# Side-chain replacements in a nanobody against a DUF5640 domain-containing protein

Target, a DUF5640 domain-containing protein from Pseudomonadota: MQERLERDAPLPTEMQGHWVDVDDPSTGLVVSGGEVTYSGQGVDYDYKLIGQADGAVTVSLKVNDESKDDTFQRSNITELVITPDGELHAYNVKFASQFARVSR

Starting nanobody: QLQLVESGGGLVQAGGSLRLSCTASGFTFPMGWFRQGPGKEREFVASISYSGVSTYYADSVKGRFTISRDNAKNTLYLQMNSLKSEDTAVYYCAASWYAYSTEEEYYAYWGKGTRVTVSS

Backbone model:
């Protein structure tokens, strides 16, 4: 079951903080409350759906305007997943990356 | 050792409907459907994110096909409506570690396919 929350509601505690791409440490992901910033660019989404499945925590980022949904999915992270192993994955229709938490 | 098994293919008249299923033998990831028509290269049909929330479609099927998943049953679906003769193909279920991509190189696991024939 997915819970719909507006943008300003925080992402799950497990996702909060500063992350770097495991294959490219210059590429960062920052989650602060409801804001998601990928490589210095904020994801301009309207609402999120939060769920759990098989021990994973999921967040899907969505826009209200359906006519912009395809472009949004090509240009922005659309789903973040914390696996049961504690790995953060974030992706869209074009790419996917695994992220590691920045220590300190 | 993820194994994917498609079912639900068959013969259907143009304008008809079919629902394909793909059952996975283990935990599932972002998944998709691809198809290969006679004498053609395999092409993307639809993909769905791990949560099932985000979906993406090839232009040729948008509005006619619906991808969905039931993670409790480890099953992926493709509802195909308003079928056309050009939809005749072997349909493949695929799973990806990372993305619900349109590009087949992102998919590490593939089923053997199920044949759909749309008759005139």
């Amino acid at each position: 079951m997915q819970e719909r929350l507006e943008r300003d509601a925080p992402l799950p505690t497990e996702m909060q903080g500063h992350w770097v791409d495991v294959d490219d440490p210059s590429t960062g992901l920052v989650v602060s409350g409801g804001e998601v910033t990928y490589s210095g660019q904020g994801v301009d989404y309207d609402y999120k759906l939060i769920g759990q499945a098989d021990g994973a925590v999921t967040v899907s980022l969505k826009v209200n305007d359906e006519s912009k949904d395809d472009t949004f999915q090509r240009s922005n992270i659309t789903e973040l997943v914390i696996t049961p192993d504690g790995e953060l994955h974030a992706y869209n229709v074009k790419f996917a990356s695994q992220f590691a938490r920045v220590s300190r | 050792q993820l194994q994917l098994v498609e079912s639900g293919g068959g013969l259907v008249q143009a304008g008809g409907s079919l629902r394909l299923s793909c059952t996975a033998s283990g935990f599932t990831f972002p998944m998709g459907w691809f198809r290969q028509g006679p004498g053609k290269e395999r092409e993307f049909v639809a993909s769905i994110s791990y949560s099932g929330v985000s979906t993406y479609y090839a232009d040729s099927v948008k509005g006619r096909f619906t991808i969905s998943r039931d993670n409790a049953k480890n099953t992926l679906y493709l509802q195909m409506n308003s079928l056309k003769s050009e939809d005749t193909a072997v349909y493949y279920c695929a799973a990806s570690w990372y993305a619900y991509s349109t590009e087949e190189e992102y998919y590490a696991y593939w089923g053997k396919g199920t044949r759909v024939t749309v008759s005139s």

The site spans target strands carrying Thr58, Ser60, Thr78, Glu79 and Tyr91, a helical stretch with Asp70, Gln73 and Arg74, and a loop with Asn92, Val93 and Lys94. Numbering is sequential along each chain and follows no antibody scheme.

Structures and binding effects alike are computed rather than measured, and may be mistaken. Each design alters the working design, the best nanobody so far.

## Proline 30 to glycine, tyrosine 100 to isoleucine

With these replacements applied, binding is predicted to be greatly reduced. Binder Pro30 originally rests against target Tyr91, while binder Tyr100 hydrogen-bonds to target Gln73 and Thr78. The variant has no reliable pose. Glycine loosens the backbone and isoleucine lacks both ring and hydroxyl, so either could be responsible.

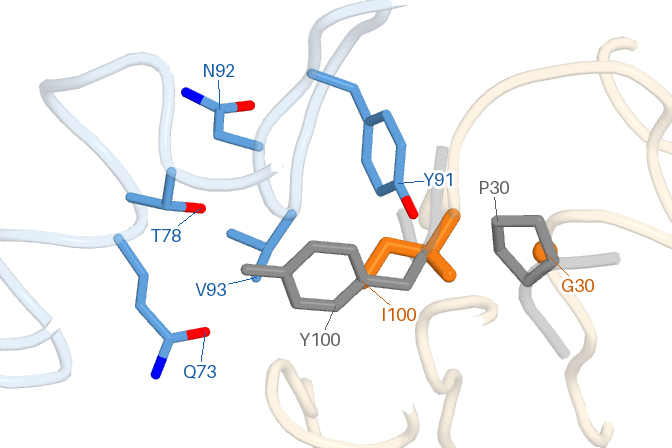
Tyrosine 100 to isoleucine and proline 30 to glycine near target Gln73 and Tyr91, with old side chains gray, new ones orange and target residues blue. Throughout, dashed lines are the polar contacts of just the one model drawn; the text counts only contacts that most of the models share.

## Threonine 102 to histidine, tyrosine 106 to tryptophan

Against the working design, this pair is modelled as far weaker. Binder Thr102 only grazes target Val93, whereas binder Tyr106 hydrogen-bonds to the target's Lys94 backbone. Tryptophan may be unable to reproduce that bond, but no dependable complex emerges to show this.

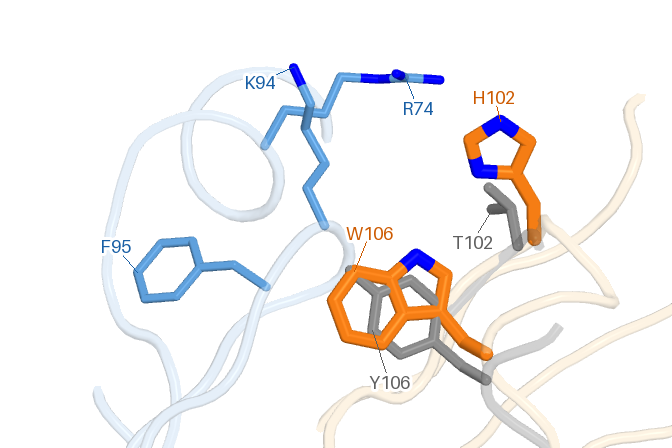
Tyrosine 106 to tryptophan and threonine 102 to histidine, beside target Arg74, Lys94 and Phe95.

## Tyrosine 56 to leucine, tyrosine 98 to threonine

Predicted affinity goes sharply down. Binder Tyr56 lies against target Asp70 and Val93 and hydrogen-bonds to Arg74; binder Tyr98 covers target Ala96. The shorter replacements probably reach less of this surface, although their placement is uncertain.

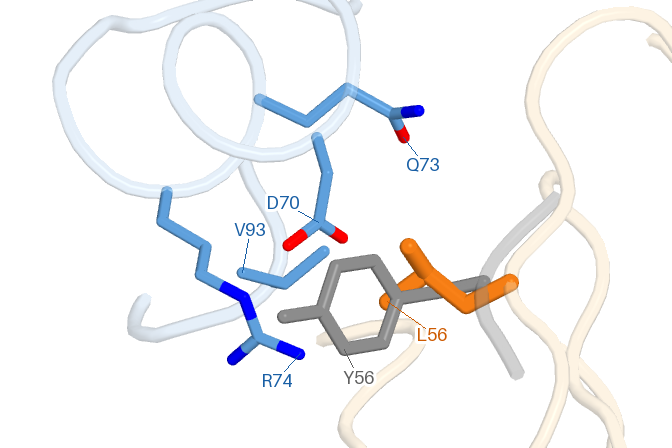
Tyrosine 56 to leucine, among target Asp70, Gln73, Arg74 and Val93.

## Phenylalanine 27 to serine, serine 51 to tyrosine

With these in place, the modelled target is engaged less well than by the working design. Binder position 27 loses contact with target Asp54. Binder Tyr51 gives up serine's hydrogen bonds to target Ser60 and Glu79 and reaches the target backbone at Gln52 and Ala53 instead, suggesting that a ring cannot fit where serine sits.

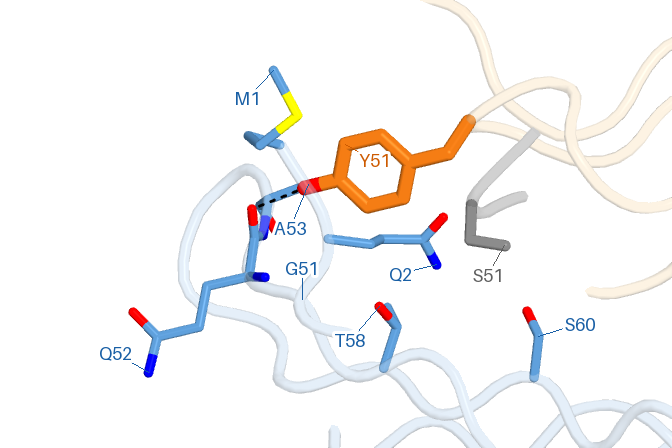
Serine 51 to tyrosine, with target Gln2, Gln52, Ala53 and Ser60.

## Serine 54 to aspartate, tyrosine 100 to phenylalanine

With both applied, expected binding is much reduced, and no trustworthy pose results. Phenylalanine lacks the hydroxyl that binder Tyr100 offers target Gln73 and Thr78. Aspartate adds charge where binder Ser54 skims those same residues, so the effects cannot be separated.

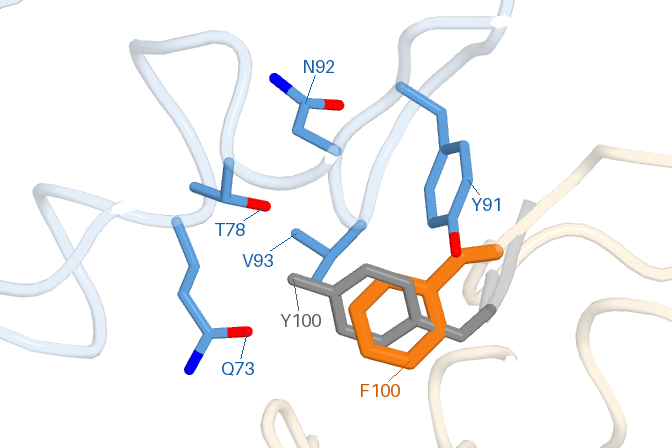
Tyrosine 100 to phenylalanine, near target Gln73, Thr78 and Tyr91.

## Serine 51 to histidine, valine 53 to methionine

Compared with the working design, predicted binding is far weaker. Binder Ser51 bonds to target Ser60 and Glu79, and binder Val53 nestles among target Gln2, Leu49, Ser60 and Lys62. Enlarging both may crowd this patch, though the variant cannot be placed reliably.

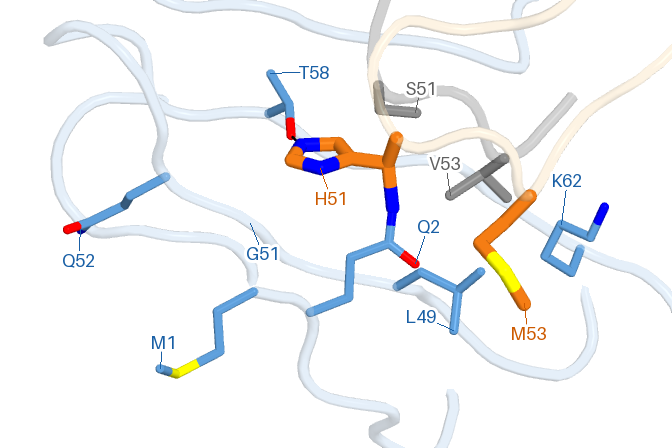
Serine 51 to histidine and valine 53 to methionine, by target Leu49, Thr58 and Lys62.

## Alanine 99 to arginine, tyrosine 106 to glycine

Computed affinity drops steeply, leaving the pose unresolved. Binder Ala99 brushes target Tyr91 and Phe95, where a long, charged arginine may lack room. Glycine also removes the binder side chain that bonds to the target's Lys94 backbone.

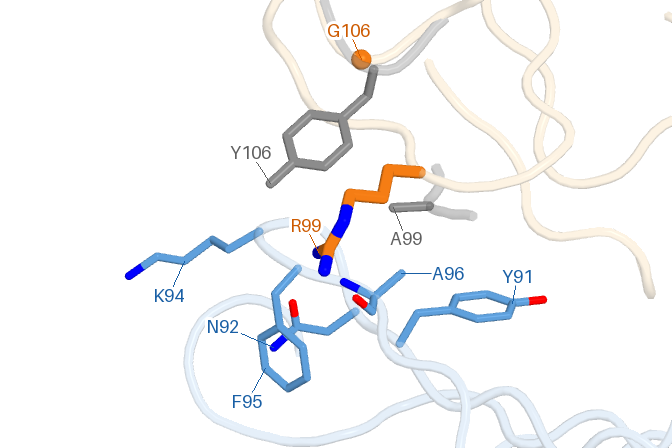
Alanine 99 to arginine and tyrosine 106 to glycine, overlaid on the earlier pose near target Tyr91 and Lys94.

## Serine 54 to lysine, tyrosine 100 to glutamate

With this pair in place, the target is expected to be engaged far worse. Binder Ser54 makes only light contact, but binder Tyr100 lies across target Tyr91, Asn92 and Val93. Burying glutamate on that partly nonpolar surface could be costly, though there is no credible pose to confirm it.

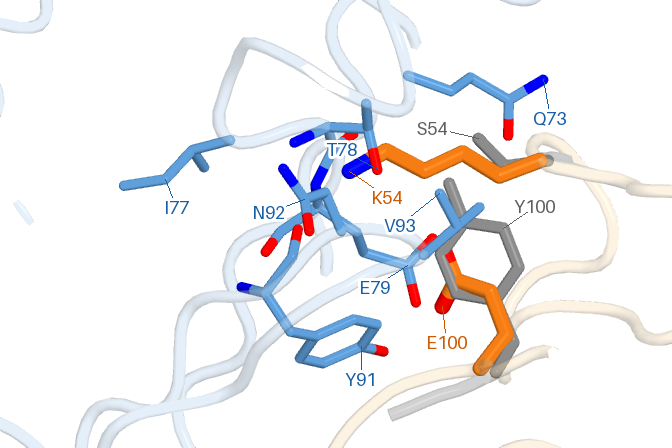
Tyrosine 100 to glutamate and serine 54 to lysine, overlaid on the earlier pose near target Glu79 and Tyr91.

## Proline 30 to tyrosine, tyrosine 56 to tryptophan

Once these are applied, modelled binding is greatly diminished and no clear pose remains. Binder Pro30 already meets target Tyr91, so extra bulk may clash. Tryptophan lacks the hydroxyl with which binder Tyr56 can bond to target Arg74.

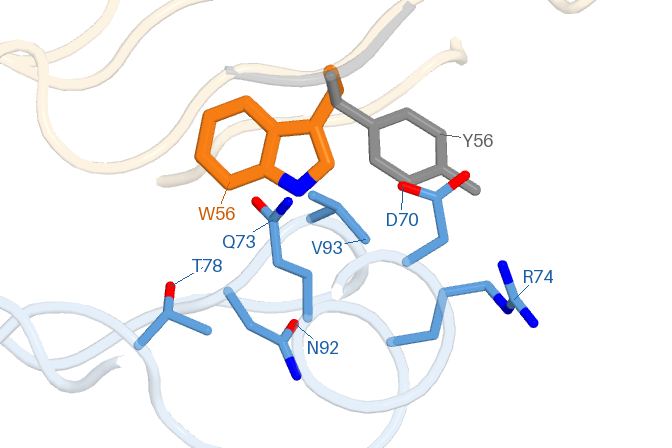
Tyrosine 56 to tryptophan, overlaid on the earlier pose near target Asp70, Arg74 and Val93.

## Serine 49 to glycine, tyrosine 56 to tryptophan

Next to the working design, this one is predicted to be far weaker, with an uncertain pose. Glycine removes binder Ser49's hydroxyl, a partner of target Glu79. Tryptophan again replaces the tyrosine facing target Arg74, which casts suspicion on it without isolating it.

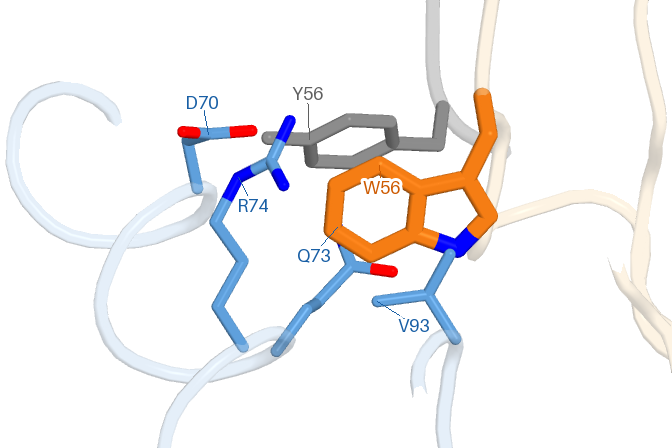
Tyrosine 56 to tryptophan, with target Asp70, Gln73, Arg74 and Val93.

## Serine 54 to asparagine, tryptophan 97 to lysine

Predicted affinity goes up, and both replacements enter the working design. Binder Asn54 skims more surface than serine, now including target Ser60 and Glu79, while binder position 97 has no stable contact before or after. Elsewhere, the binder's Tyr50 backbone gains a hydrogen bond to target Tyr91, and binder Tyr56 to target Asp70. The replaced residues' own contacts do not explain the gain.

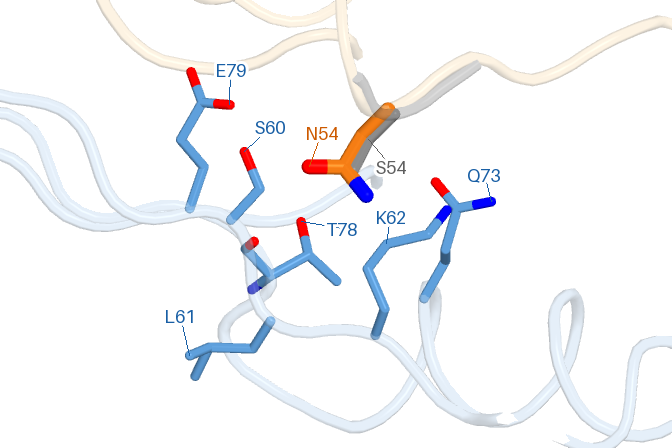
Serine 54 to asparagine, near target Ser60, Lys62, Thr78 and Glu79.

## Tyrosine 98 to glycine, tyrosine 100 to phenylalanine

With both in place, computed engagement is worse than for the working design. Binder Gly98 gives up tyrosine's packing against target His89 and Ala96. Binder Phe100 still covers target Tyr91, Asn92 and Val93 but loses the bonds to Gln73 and Thr78, suggesting that the hydroxyl matters.

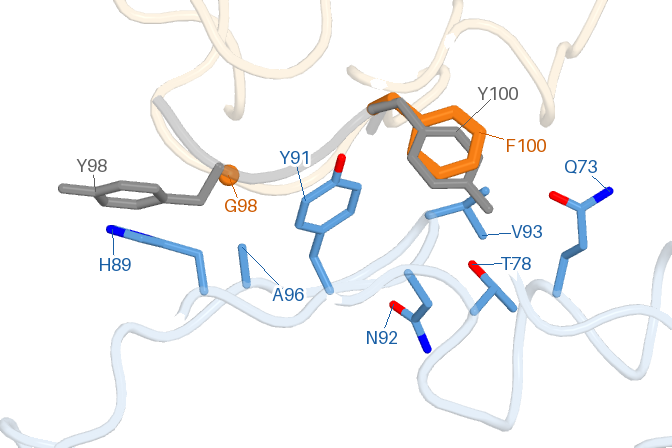
Tyrosine 100 to phenylalanine and tyrosine 98 to glycine, by target Gln73, Thr78 and His89.

## Serine 49 to aspartate, asparagine 54 to glutamine

With this pair applied, predicted binding is severely reduced. Binder Asp49 puts a negative charge beside target Glu79, where serine supplied a hydrogen bond. Binder Gln54 gains a bond to target Lys62, but the pose shifts and binder Tyr50 loses its backbone bonds. Charge repulsion is a plausible cause.

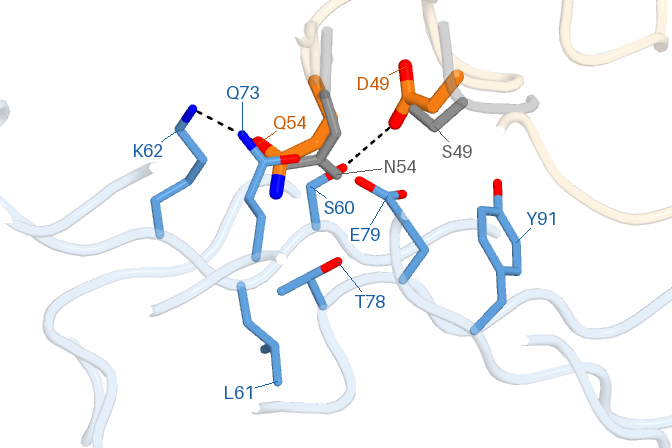
Asparagine 54 to glutamine and serine 49 to aspartate, near target Lys62 and Glu79.

## Tyrosine 50 to arginine, tyrosine 98 to glycine

Against the working design, modelled binding is stronger, and both replacements carry forward. Binder Arg50 keeps the backbone bond to target Glu79 and contact with Val81, but leaves target Ala56 and Thr58. Binder Gly98 again sheds packing. New hydrogen bonds from binder Thr28 to target Asp54, and from binder Asn54 to the target's Thr78 backbone, may compensate. Tolerance of Gly98 here points toward Phe100 as the earlier liability.

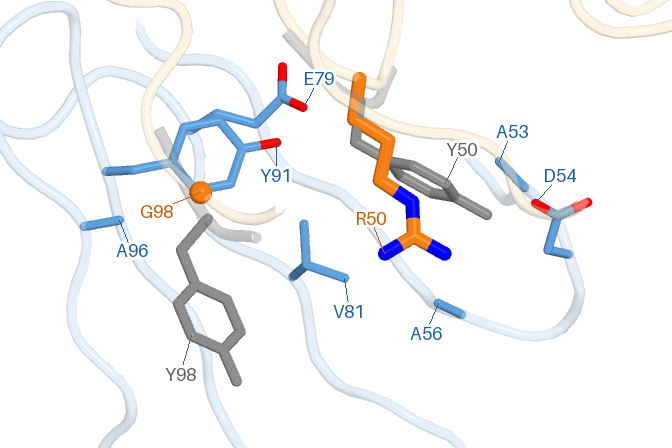
Tyrosine 50 to arginine and tyrosine 98 to glycine, with target Glu79, Val81 and Ala96.

## Proline 30 to glycine, glycine 98 to tyrosine

Expected affinity falls a long way. Binder Tyr98 regains target His89 and Ala96, but binder Gly30 loses proline's contact with target Tyr91, and binder Thr28 releases target Asp54. Proline's rigidity may help position this binder loop.

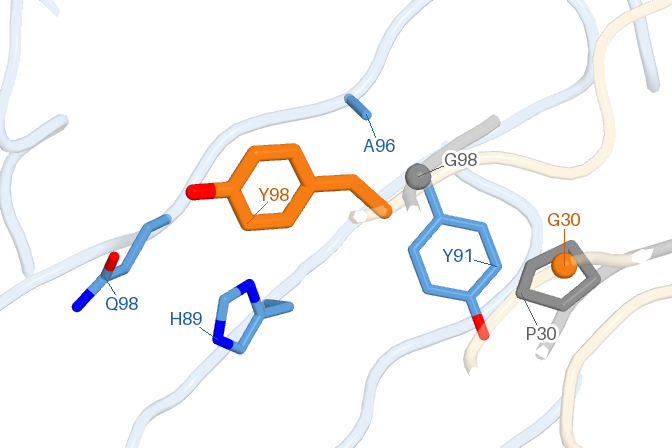
Glycine 98 to tyrosine and proline 30 to glycine, beside target His89, Tyr91 and Ala96.

## Arginine 50 to glutamine, threonine 102 to tyrosine

With these in place, the target is predicted to be engaged better, and both join the working design. Binder Gln50 drops target Val81 but bonds through its backbone to target Tyr91 as well as Glu79. Where threonine hardly reached the target, binder Tyr102 hydrogen-bonds to target Arg74 and lies against Arg74 and Lys94. Those long side chains plausibly suit an aromatic neighbor, though either replacement may contribute.

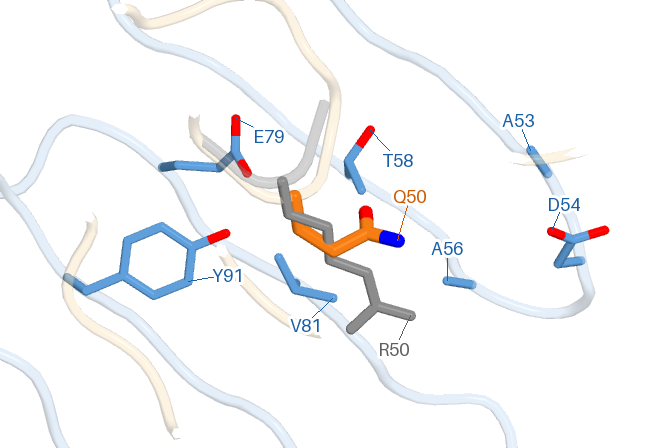
Arginine 50 to glutamine, near target Glu79, Val81 and Tyr91.

## Proline 30 to phenylalanine, serine 49 to arginine

With these applied, computed binding is greatly reduced and no convincing pose is found. Binder Pro30 and Ser49 are compact partners for target Tyr91 and Glu79 respectively. Arginine complements glutamate's charge, but added bulk at either position may outweigh that.

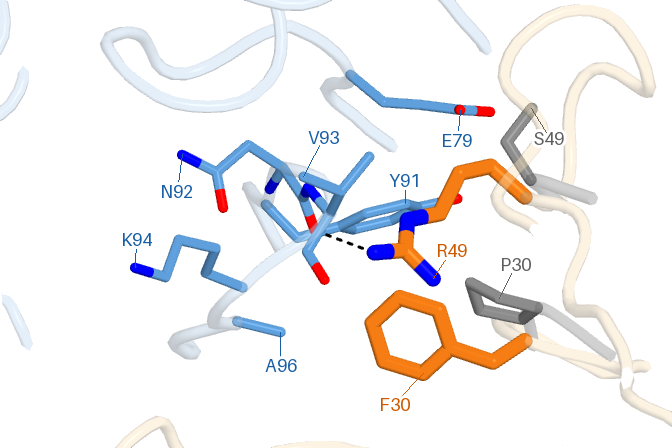
Serine 49 to arginine and proline 30 to phenylalanine, by target Glu79 and Tyr91.

## Serine 51 to tryptophan, valine 53 to isoleucine

Relative to the working design, predicted binding is far weaker. Binder Ile53 retains valine's neighbors, whereas binder Trp51 trades serine's bonds to target Ser60 and Glu79 for bonding to Thr58. Tryptophan is the likelier cause, consistent with the other rings tried there.

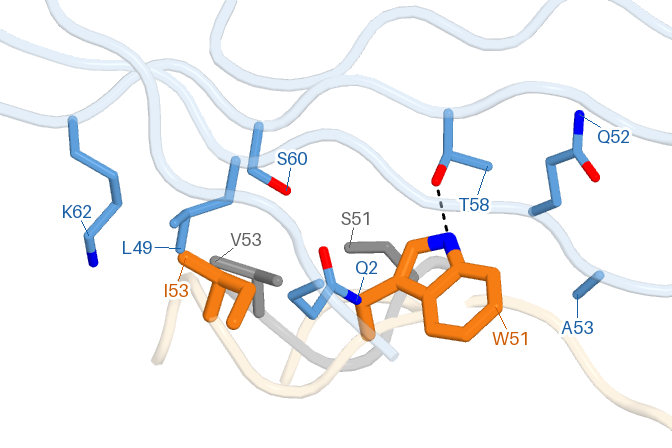
Valine 53 to isoleucine and serine 51 to tryptophan, among target Leu49, Thr58 and Ser60.

## Valine 53 to tyrosine, tyrosine 100 to tryptophan

Modelled affinity is sharply down. Binder Tyr53 keeps most of valine's packing. Binder Trp100 still bonds to target Gln73 but loses the bonds to target Thr78 and the Asn92 backbone, suggesting that a larger ring cannot replace tyrosine's geometry.

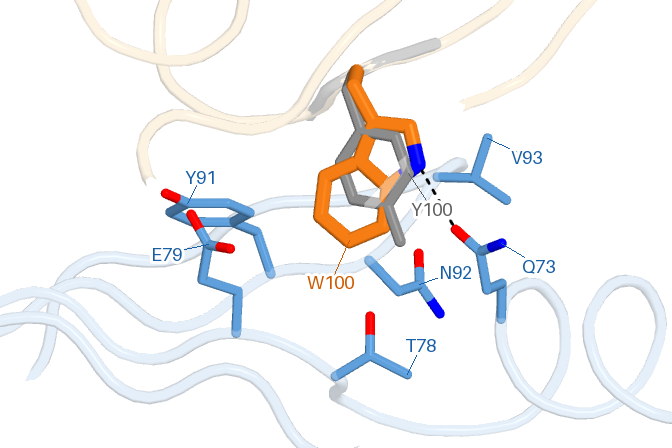
Tyrosine 100 to tryptophan, with target Gln73, Thr78, Tyr91 and Asn92.

## The highest-ranked design

The best design, predicted to bind far better than the start, carries tyrosine 50 to glutamine, serine 54 to asparagine, tryptophan 97 to lysine, tyrosine 98 to glycine and threonine 102 to tyrosine.

Final nanobody: QLQLVESGGGLVQAGGSLRLSCTASGFTFPMGWFRQGPGKEREFVASISQSGVNTYYADSVKGRFTISRDNAKNTLYLQMNSLKSEDTAVYYCAASKGAYSYEEEYYAYWGKGTRVTVSS

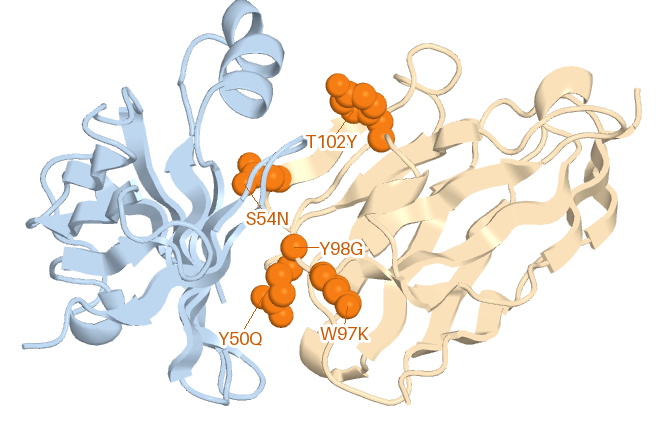
The final complex, with the target pale blue, the binder pale orange and side chains that differ from the start as orange spheres.

## What this target wants from a binder

The predictions favor small hydroxyl side chains at binder positions 49 and 51, bonding to target Glu79, with compact Val53 alongside and Pro30 against target Tyr91. They also favor binder tyrosines that both pack and hydrogen-bond: Tyr100 at target Gln73 and Thr78, Tyr56 at target Asp70 and Arg74, Tyr102 at target Arg74, and Tyr106 at target Lys94.

Binder position 50 holds target Glu79 through its backbone and accepts varied side chains. Asparagine suits binder position 54, and positions 97 and 98 need not be aromatic.

The predictions disfavor rings at binder position 51, charge or glycine at 49, and replacing Pro30, Tyr56, Tyr100 or Tyr106. Because every replacement comes paired with another, each of these preferences remains an inference.